Target, an HNH nuclease domain-containing protein from Myroides: MKYAKPKGIKPISDKRKTEIQQYTILRKEFLSDPKNQICPITKQPTTDVHHKKGRVGSLFLDTRYWLAVSREGHRIIEENPEWAKENGYSLNRLN

Starting design, an antibody Fv with heavy (VH) and light (VL) chains: VH: EVQLQQSGTVLARPGASVKMSCKASGYTFTKYYMHWVKQRPGQGLEWIGTILPRFNVTSYNQKFKGKAKLTAVTSASTAYMEVSSLTNEDSAVYYCTRDDVLSRDGLDYWGQGTSVTVSS VL: DVLMTQTPLSLPVSLGDQASISCRSSQSLLNSDDINLLEWYLQKPGQSPKLLIYKASERASGVPDRFSGSGSGTDFTLKISRVEAEDLGVYYCFQFRSSQTFGGGTKLEIK

Computed backbone of the complex, before any changes:
């Protein structure tokens, strides 16, 4: 959760702070991995992480469902959800 | 039947530009990347770049950024490559070849090549 | 950038011999699904390249079973169990894990 510091904003919970710290570490490791340097969609250099099953609950930190993408590739996935599912770049969250 | 038909031989002067074409048939053009590959006489293959026509998104070998420009016209199932500021080092055969977005089973069909000769 | 090194540069053979061509990459070619993003191509004189092997070891459609690919990670081999005249030409390995790069080629020719 990102927030500005206007008068009256709520602090981030301890659980959320822990998740953000874990995410930051995992993201850095993921993006530094030689296997994750090229977006499979655009063939451009990777800059972003896409969560193939979404970010709810334990899926947020589950790197098995992370996809390395370029900024343009991430935008394509977000703007074309049915195409993304057809090509395996997005998955249904539940079984 | 899958075919990639490339445009004909080009004789060009240094400093000019050439735009060559690759017309696809026998498959759904927008479901495949189109790659371009350079081969100078007696030399090996060099990957130039790729376009995904569905989204008009491109990726280039750093060596060819600013030298080659990839475009596509989906209604004509045709990919194009323009090579600018021609020099003798641009004299080569240029191939187009397709790559499946989903299966990634290799560059399975290639055009016949377009020969470009740059001479003064 | 991933460097692709093919050896030998030239491979003279007699027809019926086994041929073995090496391709080495400067980085692992395994993707996140542990698939090797490596392919082999043959270019006969005056022709376009033709796909032989994808995913390091899978034969493309119509490729005879005398062609086999092996290896993983950084070291790959293409073998031809019994060379025929139609197998002569230049062989290229190709990686697409990090950008796309062809190897320098190996010319298979008659002694």
């Amino acid at each position: 959760m990102k927030y500005a510091k206007p008068k009256g904003i709520k602090p981030i919970s301890d659980k959320r702070k822990t998740e953000i710290q874990q995410y930051t570490i995992l993201r850095k490791e993921f993006l530094s991995d030689p296997k994750n340097q090229i977006c499979p969609i655009t063939k451009q250099p990777t800059t972003d992480v896409h969560h193939k099953k979404g970010r709810v609950g334990s899926l947020f930190l589950d790197t098995r469902y992370w996809l390395a993408v370029s900024r343009e590739g991430h935008r394509i996935i977000e703007e074309n959800p049915e195409w993304a599912k057809e090509n395996g770049y997005s998955l249904n969250r539940l079984n | 039947e899958v075919q990639l038909q490339q445009s004909g031989t080009v004789l060009a002067r240094p400093g000019a530009s050439v735009k060559m074409s690759c017309k696809a048939s026998g498959y759904t053009f927008t479901k495949y990347y189109m790659h371009w590959v350079k081969q100078r006489p007696g030399q090996g293959l060099e990957w130039i770049g790729t376009i995904l026509p569905r989204f008009n998104v491109t990726s280039y070998n750093q060596k060819f950024k600013g030298k080659a420009k990839l475009t596509a016209v989906t209604s004509a199932s045709t990919a194009y490559m323009e090579v600018s500021s021609l020099t003798n080092e641009d004299s080569a055969v240029y191939y187009c070849t397709r790559d499946d977005v989903l299966s990634r089973d290799g560059l399975d069909y290639w055009g016949q090549g377009t020969s470009v000769t740059v001479s003064s | 950038d991933v460097l692709m090194t093919q050896t030998p540069l030239s491979l003279p053979v007699s027809l019926g011999d086994q041929a073995s061509i090496s391709c080495r990459s400067s980085q692992s070619l395994l993707n996140s699904d542990d698939i090797n993003l490596l392919e082999w191509y043959l270019q006969k004189p005056g022709q376009s390249p033709k796909l032989l092997i994808y995913k390091a070891s899978e034969r493309a459609s119509g490729v005879p079973d005398r062609f086999s690919g092996s290896g993983s990670g950084t070291d790959f081999t293409l073998k031809i169990s019994r060379v025929e005249a139609e197998d002569l030409g230049v062989y290229y390995c190709f990686q697409f894990r990090s950008s796309q790069t062809f190897g320098g080629g190996t010319k298979l020719e008659i002694k």

Structures and binding outcomes alike were computed, not measured, so whether any of these designs really binds is unknown. Residues are numbered sequentially along each chain.

The site on the target combined a loop, P34 to Q44, with a second surface formed by E72, I76, N80, W83, N87 and Y89. The loop carried two lysines, K35 and K43, beside the hydrophobic I38 and I41; the second surface offered I76 and W83.

In the starting model the heavy chain covered most of this. In CDR-H1, Y33 hydrogen-bonded to the backbone of P40 and I41 and packed against I41 and K43. In CDR-H2, V57 sat against T42, E72 and I76, F55 against I76, N80 and W83, and R54 against W83. S59 hydrogen-bonded to the K43 backbone, T50 packed on K43, and the backbone of T58 bonded to Q44. In CDR-H3, L102 lay on N87, while R104 hydrogen-bonded to Y89 despite sitting near the like-charged K43. The light chain held the other end of the loop, with D34 in a salt bridge to K35 and R97 hydrogen-bonded to the P34 backbone.

## Candidate 1: heavy 54

The mutation was heavy R54->K, in CDR-H2. Computed binding held level, and the starting design remained the best design so far. Arginine had packed against the target's W83, and lysine did the same. Both side chains are long and positively charged, which probably explains why the exchange mattered so little.

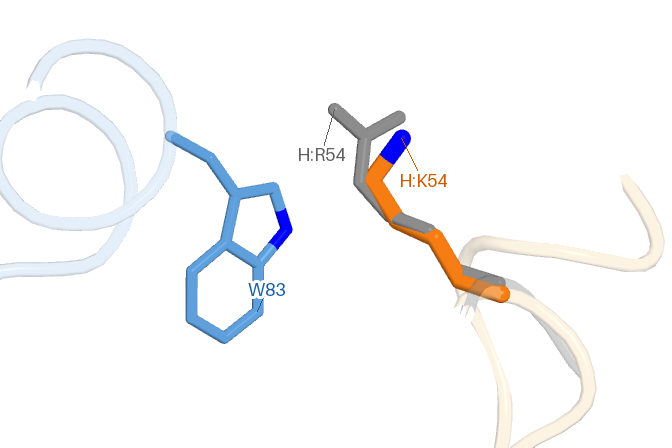
Close-up of heavy R54->K beside target W83, with the old side chain in gray, the new one in orange and the target residue in blue. The close-ups each come from a single predicted structure, whose polar contacts are dashed; the text follows the consensus of the predictions, so the two can differ.

## Candidate 2: heavy 33, 54, 101 and light 32

This candidate combined heavy Y33->K, R54->F and V101->I with light S32->K. Computed binding went down steeply, and the starting design was kept. Y33 had bonded to the P40 and I41 backbone and packed on I41 and K43; the prediction gave no reliable placement for the variant, so its new contacts cannot be read. Two added lysines near K43 and K35 may have brought charge repulsion, but the four mutations were not separated.

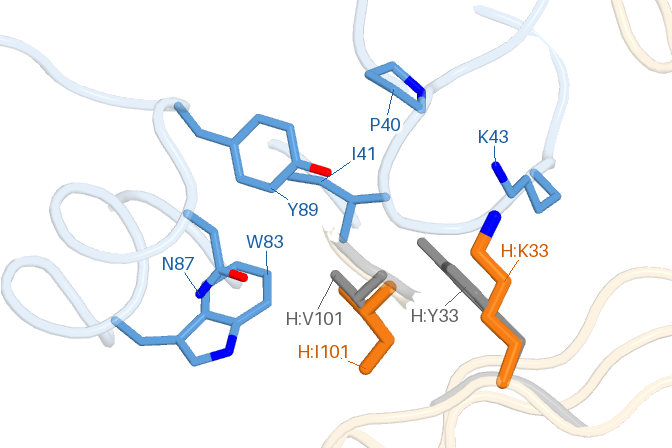
Close-up of heavy Y33->K and V101->I, laid onto the earlier design's pose, with target P40, I41, K43, W83, N87 and Y89.

## Candidate 3: heavy 54, 59 and light 31, 98

Here heavy R54->Y and S59->R were joined by light N31->S and S98->G. Computed binding dropped by a large margin, leaving the starting design in place. S59 had made a hydrogen bond to the K43 backbone and packed on K43 and Q44, while the two light-chain residues had only slight contact with K35 and I38. Arginine at 59 put a bulky positive charge near K43, a plausible source of trouble, though the model was too uncertain to show it.

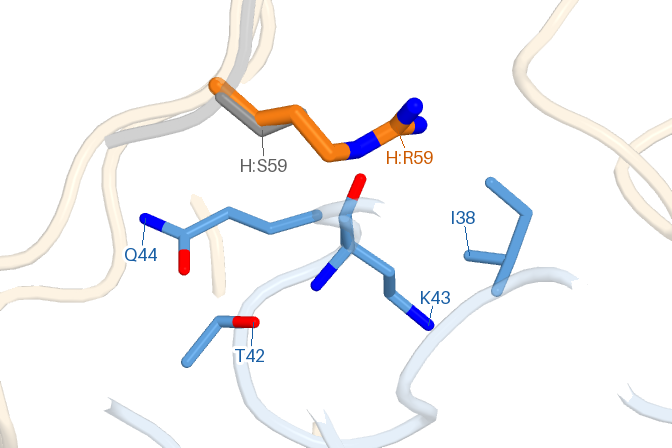
Close-up of heavy S59->R, laid onto the earlier design's pose, with target I38, T42, K43 and Q44.

## Candidate 4: heavy 57

Heavy V57->L was tested alone. Computed binding fell heavily, so the starting design stayed the reference. V57 had been packed among T42, E72 and I76, a mixed patch at the centre of the CDR-H2 contact. Leucine is just as hydrophobic but larger, which suggests that size mattered here. No dependable pose emerged to confirm it.

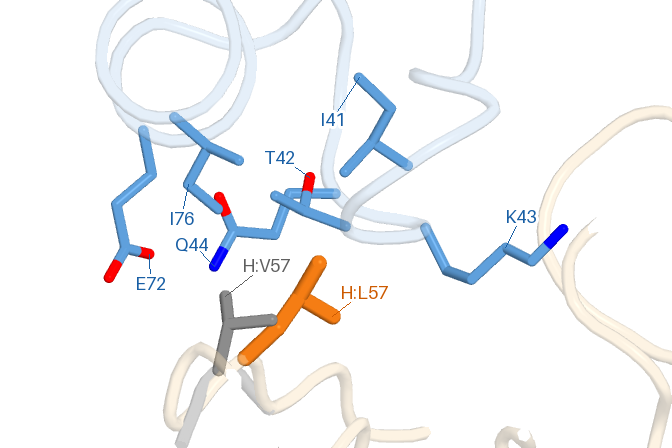
Close-up of heavy V57->L, laid onto the earlier design's pose, with target I41, T42, K43, Q44, E72 and I76.

## Candidate 5: heavy 33, 59 and light 32

Heavy Y33->M and S59->Q came together with light S32->H. The computed binding was far weaker, and the starting design was retained. Methionine is hydrophobic but has no hydroxyl, so it could not replace the side-chain hydrogen bond of Y33 to the P40 and I41 backbone. That loss may have contributed, but S59 was altered too, and the variant's arrangement could not be predicted with confidence.

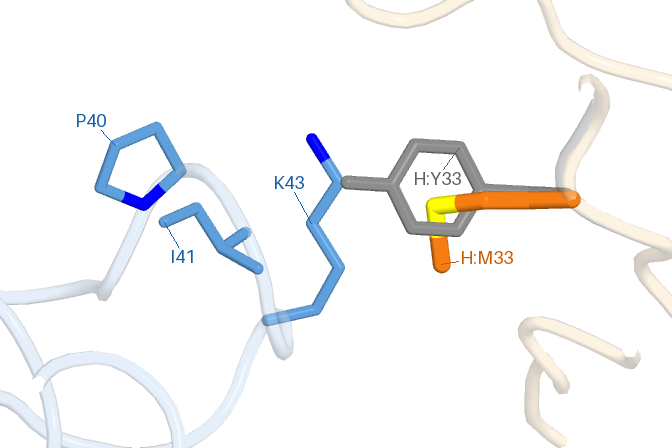
Close-up of heavy Y33->M, laid onto the earlier design's pose, with target P40, I41 and K43.

## Candidate 6: light 98

Light S98->W changed one residue of CDR-L3. Computed binding went down greatly, and the starting design was not replaced. S98 had only brushed the target's I38, so no important contact was there to lose. The likelier problem was bulk: tryptophan is far larger than serine, and the light chain may have had no room for it against the loop.

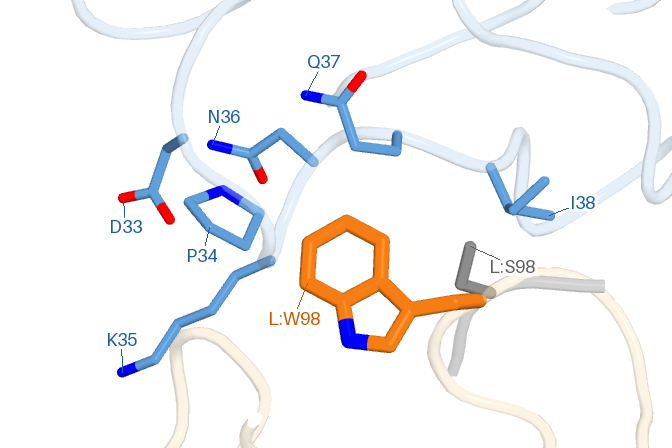
Close-up of light S98->W, laid onto the earlier design's pose, with target D33, P34, K35, N36, Q37 and I38.

## Candidate 7: heavy 57 and light 30, 34, 97

The set was heavy V57->A with light L30->S, D34->M and R97->K. Computed binding sank far below that of the starting design, which was kept. D34 had formed a salt bridge with K35, R97 had held the P34 backbone, and V57 had packed on T42, E72 and I76. Methionine carries no charge and cannot pair with K35, so losing that bridge is one possible cause among four mutations.

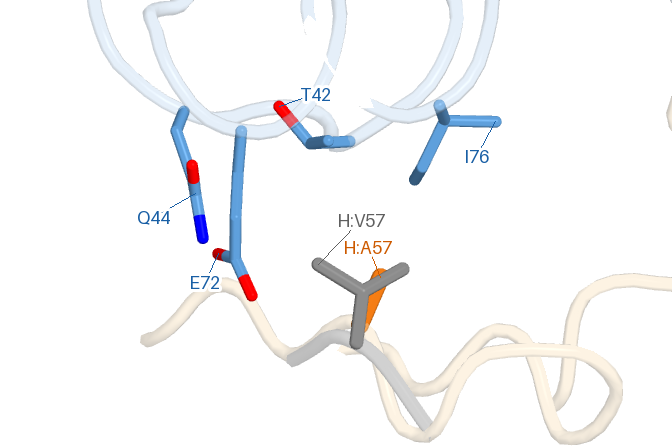
Close-up of heavy V57->A, laid onto the earlier design's pose, with target T42, Q44, E72 and I76.

## Candidate 8: heavy 52

Heavy L52->V was made on its own. It lowered computed binding by a wide margin, and the starting design was carried on. L52, in CDR-H2, had made only marginal contact with I41. Valine is smaller and still hydrophobic, so such a large effect is not accounted for by the contacts.

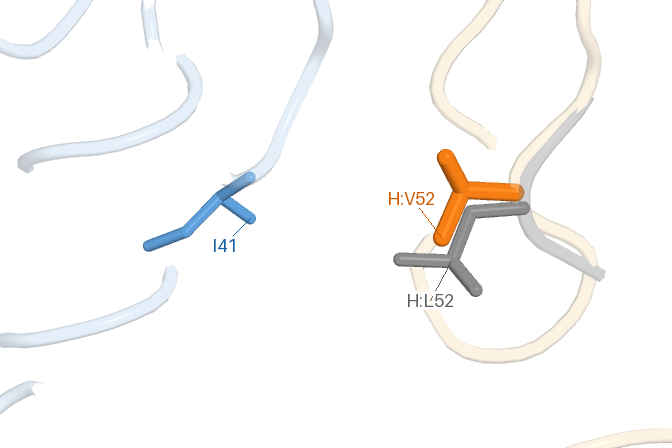
Close-up of heavy L52->V, laid onto the earlier design's pose, with target I41.

## Candidate 9: heavy 52, 59 and light 99

Heavy L52->Y and S59->L were combined with light S99->L. Again computed binding was much poorer, and the starting design held its place. Leucine cannot form the side-chain hydrogen bond that S59 had made to the K43 backbone, a likely cost. Its share cannot be separated from that of the larger residue at 52 or the change at light 99, which had lightly touched I38.

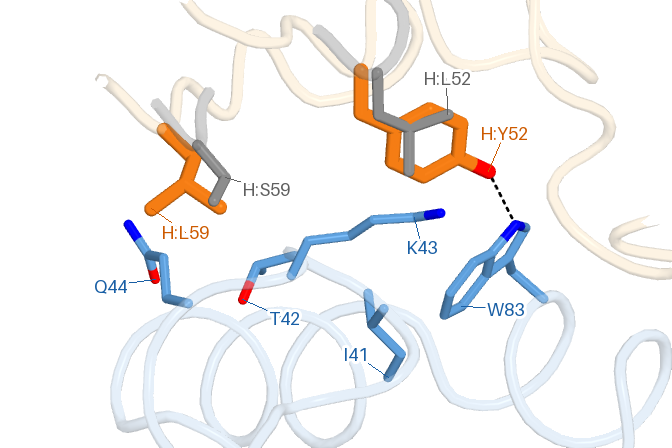
Close-up of heavy S59->L and L52->Y, with target I41, T42, K43, Q44 and W83.

## Candidate 10: heavy 57, 59

Heavy V57->Q and S59->D changed two CDR-H2 residues at once. Computed binding deteriorated severely; the starting design was still the best design so far. Glutamine put a polar group where valine had packed against T42, E72 and I76, a poor match for I76 in particular. Aspartate could in principle have attracted K43, but the model did not resolve whether it did.

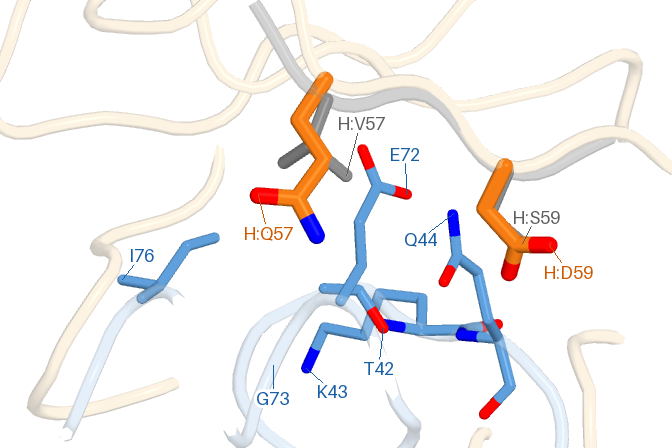
Close-up of heavy V57->Q and S59->D, laid onto the earlier design's pose, with target T42, K43, Q44, E72, G73 and I76.

## Candidate 11: heavy 99

The single mutation was heavy D99->E, in CDR-H3. Computed binding went up, and this candidate became the best design so far. D99 had no steady contact with the target, whereas E99 formed a salt bridge with K43, and heavy H35 now packed on the same lysine. The two acids carry the same charge, so the gain probably came from glutamate's longer reach.

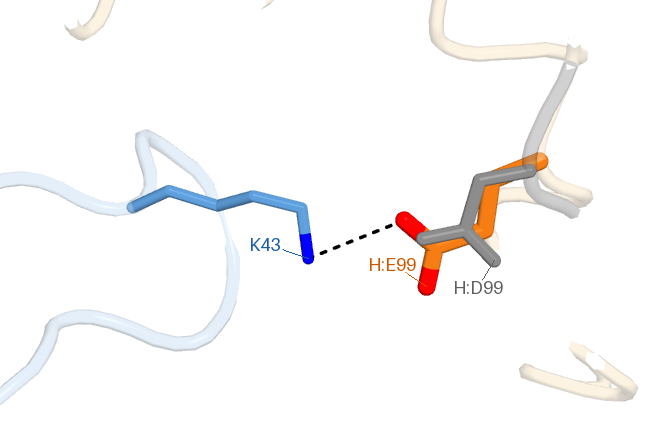
Close-up of heavy D99->E with target K43.

## Candidate 12: heavy 102 and light 97

Heavy L102->G and light R97->Y were added to the E99 design. Computed binding improved again, and both mutations were carried forward. The contacts do not explain why: L102 had packed on N87, where glycine left only light contact with N87 and Y89, and R97 had bonded to the P34 backbone, where tyrosine merely grazed I38. Nor can the two effects be told apart.

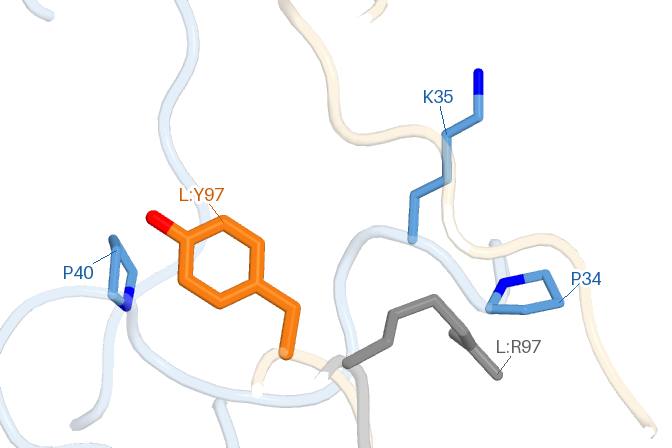
Close-up of light R97->Y with target P34, K35 and P40.

## Candidate 13: heavy 54 and light 32, 96, 98

This candidate brought back heavy R54->K and added light S32->G, F96->A and S98->G. Computed binding rose, and all four mutations were kept. K54 still packed on W83. On the light chain, the backbone of G32 hydrogen-bonded with the K35 backbone, L30 packed on K35, and Y97 bonded to the Q37 backbone and packed on I38. The smaller side chains may have let the light chain settle closer to the loop, but no one mutation can be credited.

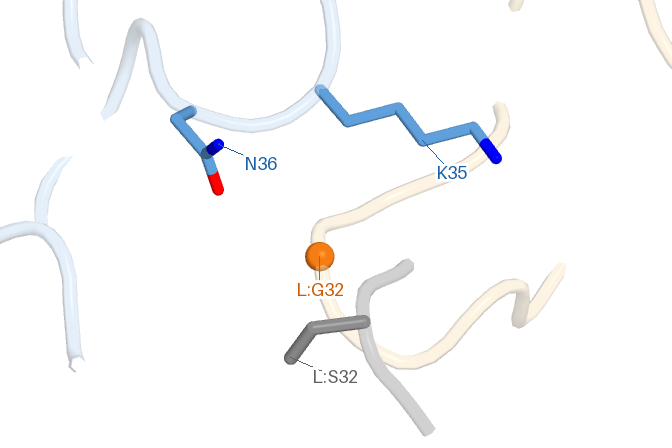
Close-up of light S32->G with target K35 and N36.

## Candidate 14: light 58

Light E58->S was tried alone in CDR-L2. Computed binding was essentially unchanged, so E58 stayed in the best design so far. Neither residue had a steady contact with the target, which fits the neutral result. Y97 shifted slightly, bonding to the N36 backbone and packing on Q37, without a predicted benefit.

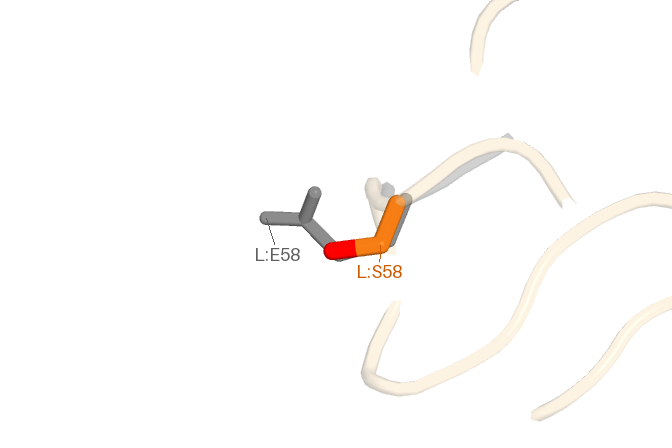
Close-up of light E58->S, with no target residue close enough to be drawn.

## Candidate 15: heavy 53, 56, 100

Heavy P53->V, N56->G and D100->K were introduced together. Computed binding increased, and the trio was adopted. None of these residues, old or new, touched the target steadily. Nearby, L52 gained packing on I41 while V101 lost its packing on N87. That exchange is too small to explain the gain securely, and an indirect effect on loop shape is only a possibility.

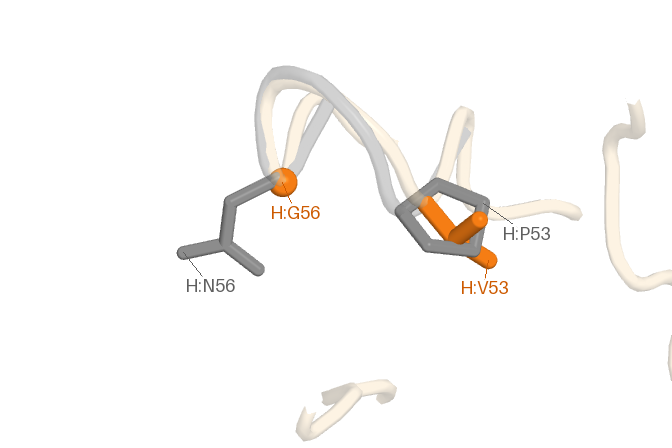
Close-up of heavy P53->V and N56->G, with no target residue close enough to be drawn.

## Candidate 16: heavy 33, 59, 99 and light 97

Heavy Y33->D, S59->E and E99->Q were joined by light Y97->Q. Computed binding worsened, though not drastically, and the previous design was kept. D33 made a new salt bridge with K43, but the hydrogen bonds of Y33 and S59 to the target backbone were gone, and uncharged Q99 could no longer pair with K43. Light Q97 still bonded to the P34 and K35 backbone. The new charge pair probably did not repay the combined losses.

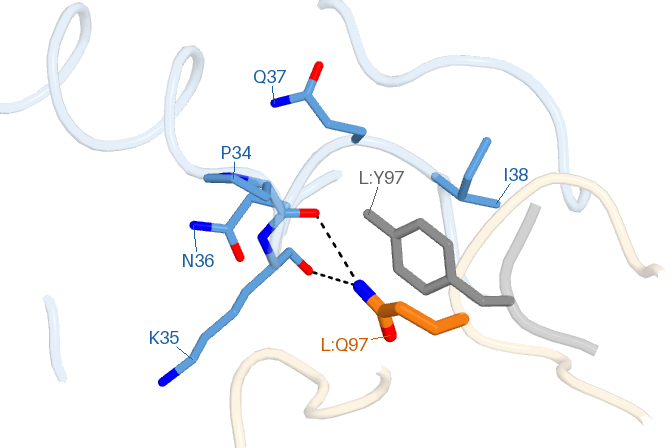
Close-up of light Y97->Q with target P34, K35, N36, Q37 and I38.

## Candidate 17: light 97

Light Y97->V was a single mutation. Computed binding stayed about where it was, and Y97 was retained. Tyrosine had bonded to the P34 and Q37 backbone and packed on K35 and I38; valine only skimmed I38, and the G32 hydrogen bond with K35 disappeared as well. The contacts alone would have suggested a loss, so they evidently contributed little to the prediction.

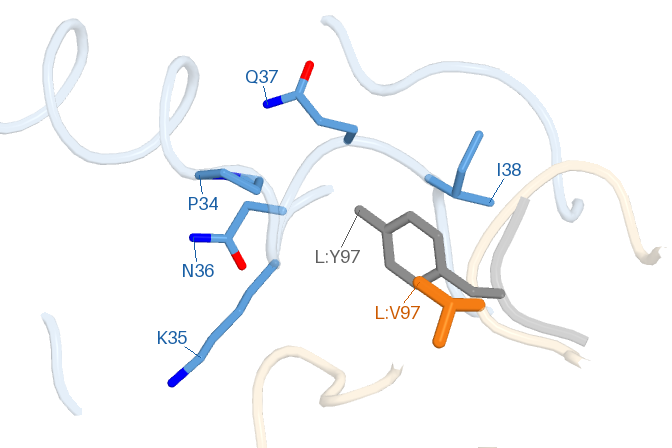
Close-up of light Y97->V with target P34, K35, N36, Q37 and I38.

## Candidate 18: heavy 33, 55, 59, 102

The mutations were heavy Y33->S, F55->W, S59->R and G102->Q. Computed binding collapsed, and the best design so far was unchanged. W55 kept the packing on I76, N80 and W83, R59 kept the bond to the K43 backbone, and Q102 gained contacts with N87. S33, however, no longer touched the target, and H35 and K54 lost their packing on K43 and W83. Losing the large aromatic residue at 33 is a reasonable suspect, but not an isolated one.

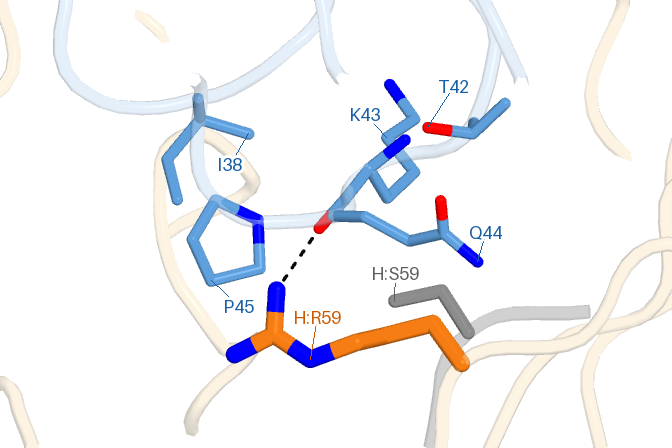
Close-up of heavy S59->R with target I38, T42, K43, Q44 and P45.

## The resulting design

The best design overall was candidate 15. It carried heavy P53->V, R54->K, N56->G, D99->E, D100->K and L102->G, with light S32->G, F96->A, R97->Y and S98->G. Its computed binding was far better than that of the starting design, and its interface was predicted with confidence.

Best design: VH: EVQLQQSGTVLARPGASVKMSCKASGYTFTKYYMHWVKQRPGQGLEWIGTILVKFGVTSYNQKFKGKAKLTAVTSASTAYMEVSSLTNEDSAVYYCTREKVGSRDGLDYWGQGTSVTVSS VL: DVLMTQTPLSLPVSLGDQASISCRSSQSLLNGDDINLLEWYLQKPGQSPKLLIYKASERASGVPDRFSGSGSGTDFTLKISRVEAEDLGVYYCFQAYGSQTFGGGTKLEIK

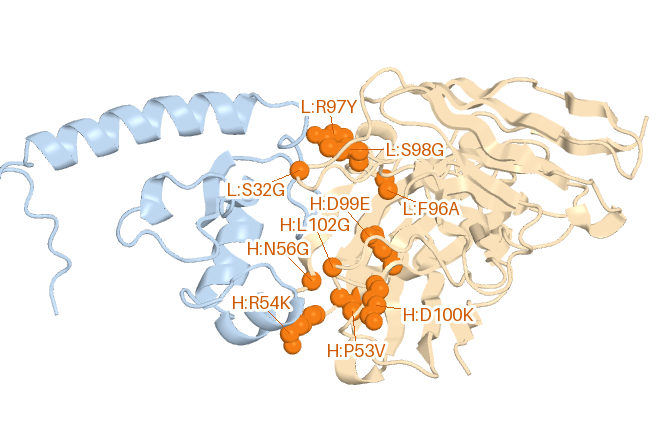
The whole final complex, with the target in pale blue, the binder in pale orange and the side chains that differ from the start as orange spheres.

## What this target wants from a binder

The predictions favored a heavy chain centred on K43 and its neighbours. The clearest lesson was at heavy 99, where an acid long enough to reach K43 helped by itself. Heavy 57 favored valine: leucine alone was strongly unfavorable, and alanine and glutamine appeared only in failed combinations. Heavy 52 favored leucine over valine, for reasons the contacts left open.

Heavy Y33 and S59 supplied side-chain hydrogen bonds to the loop backbone. Every candidate that replaced either one lost computed binding, but always alongside other mutations, so keeping them is prudent rather than proven. Heavy F55 belonged against I76 and W83, and heavy 54 accepted either arginine or lysine beside W83.

On the light chain, an acid at 34 suited K35, although its removal was never tested alone. Small residues were favored near the loop: tryptophan at 98 was strongly unfavorable, while glycine at 32 and 98 came with a gain in one combination. Light 97 was tolerant, since tyrosine and valine scored alike.

The predictions advise against extra bulk at heavy 57 or light 98, and against giving up the negative charge that faces K43. They also warn against counting contacts alone, because some gains came without new ones and some losses came despite them.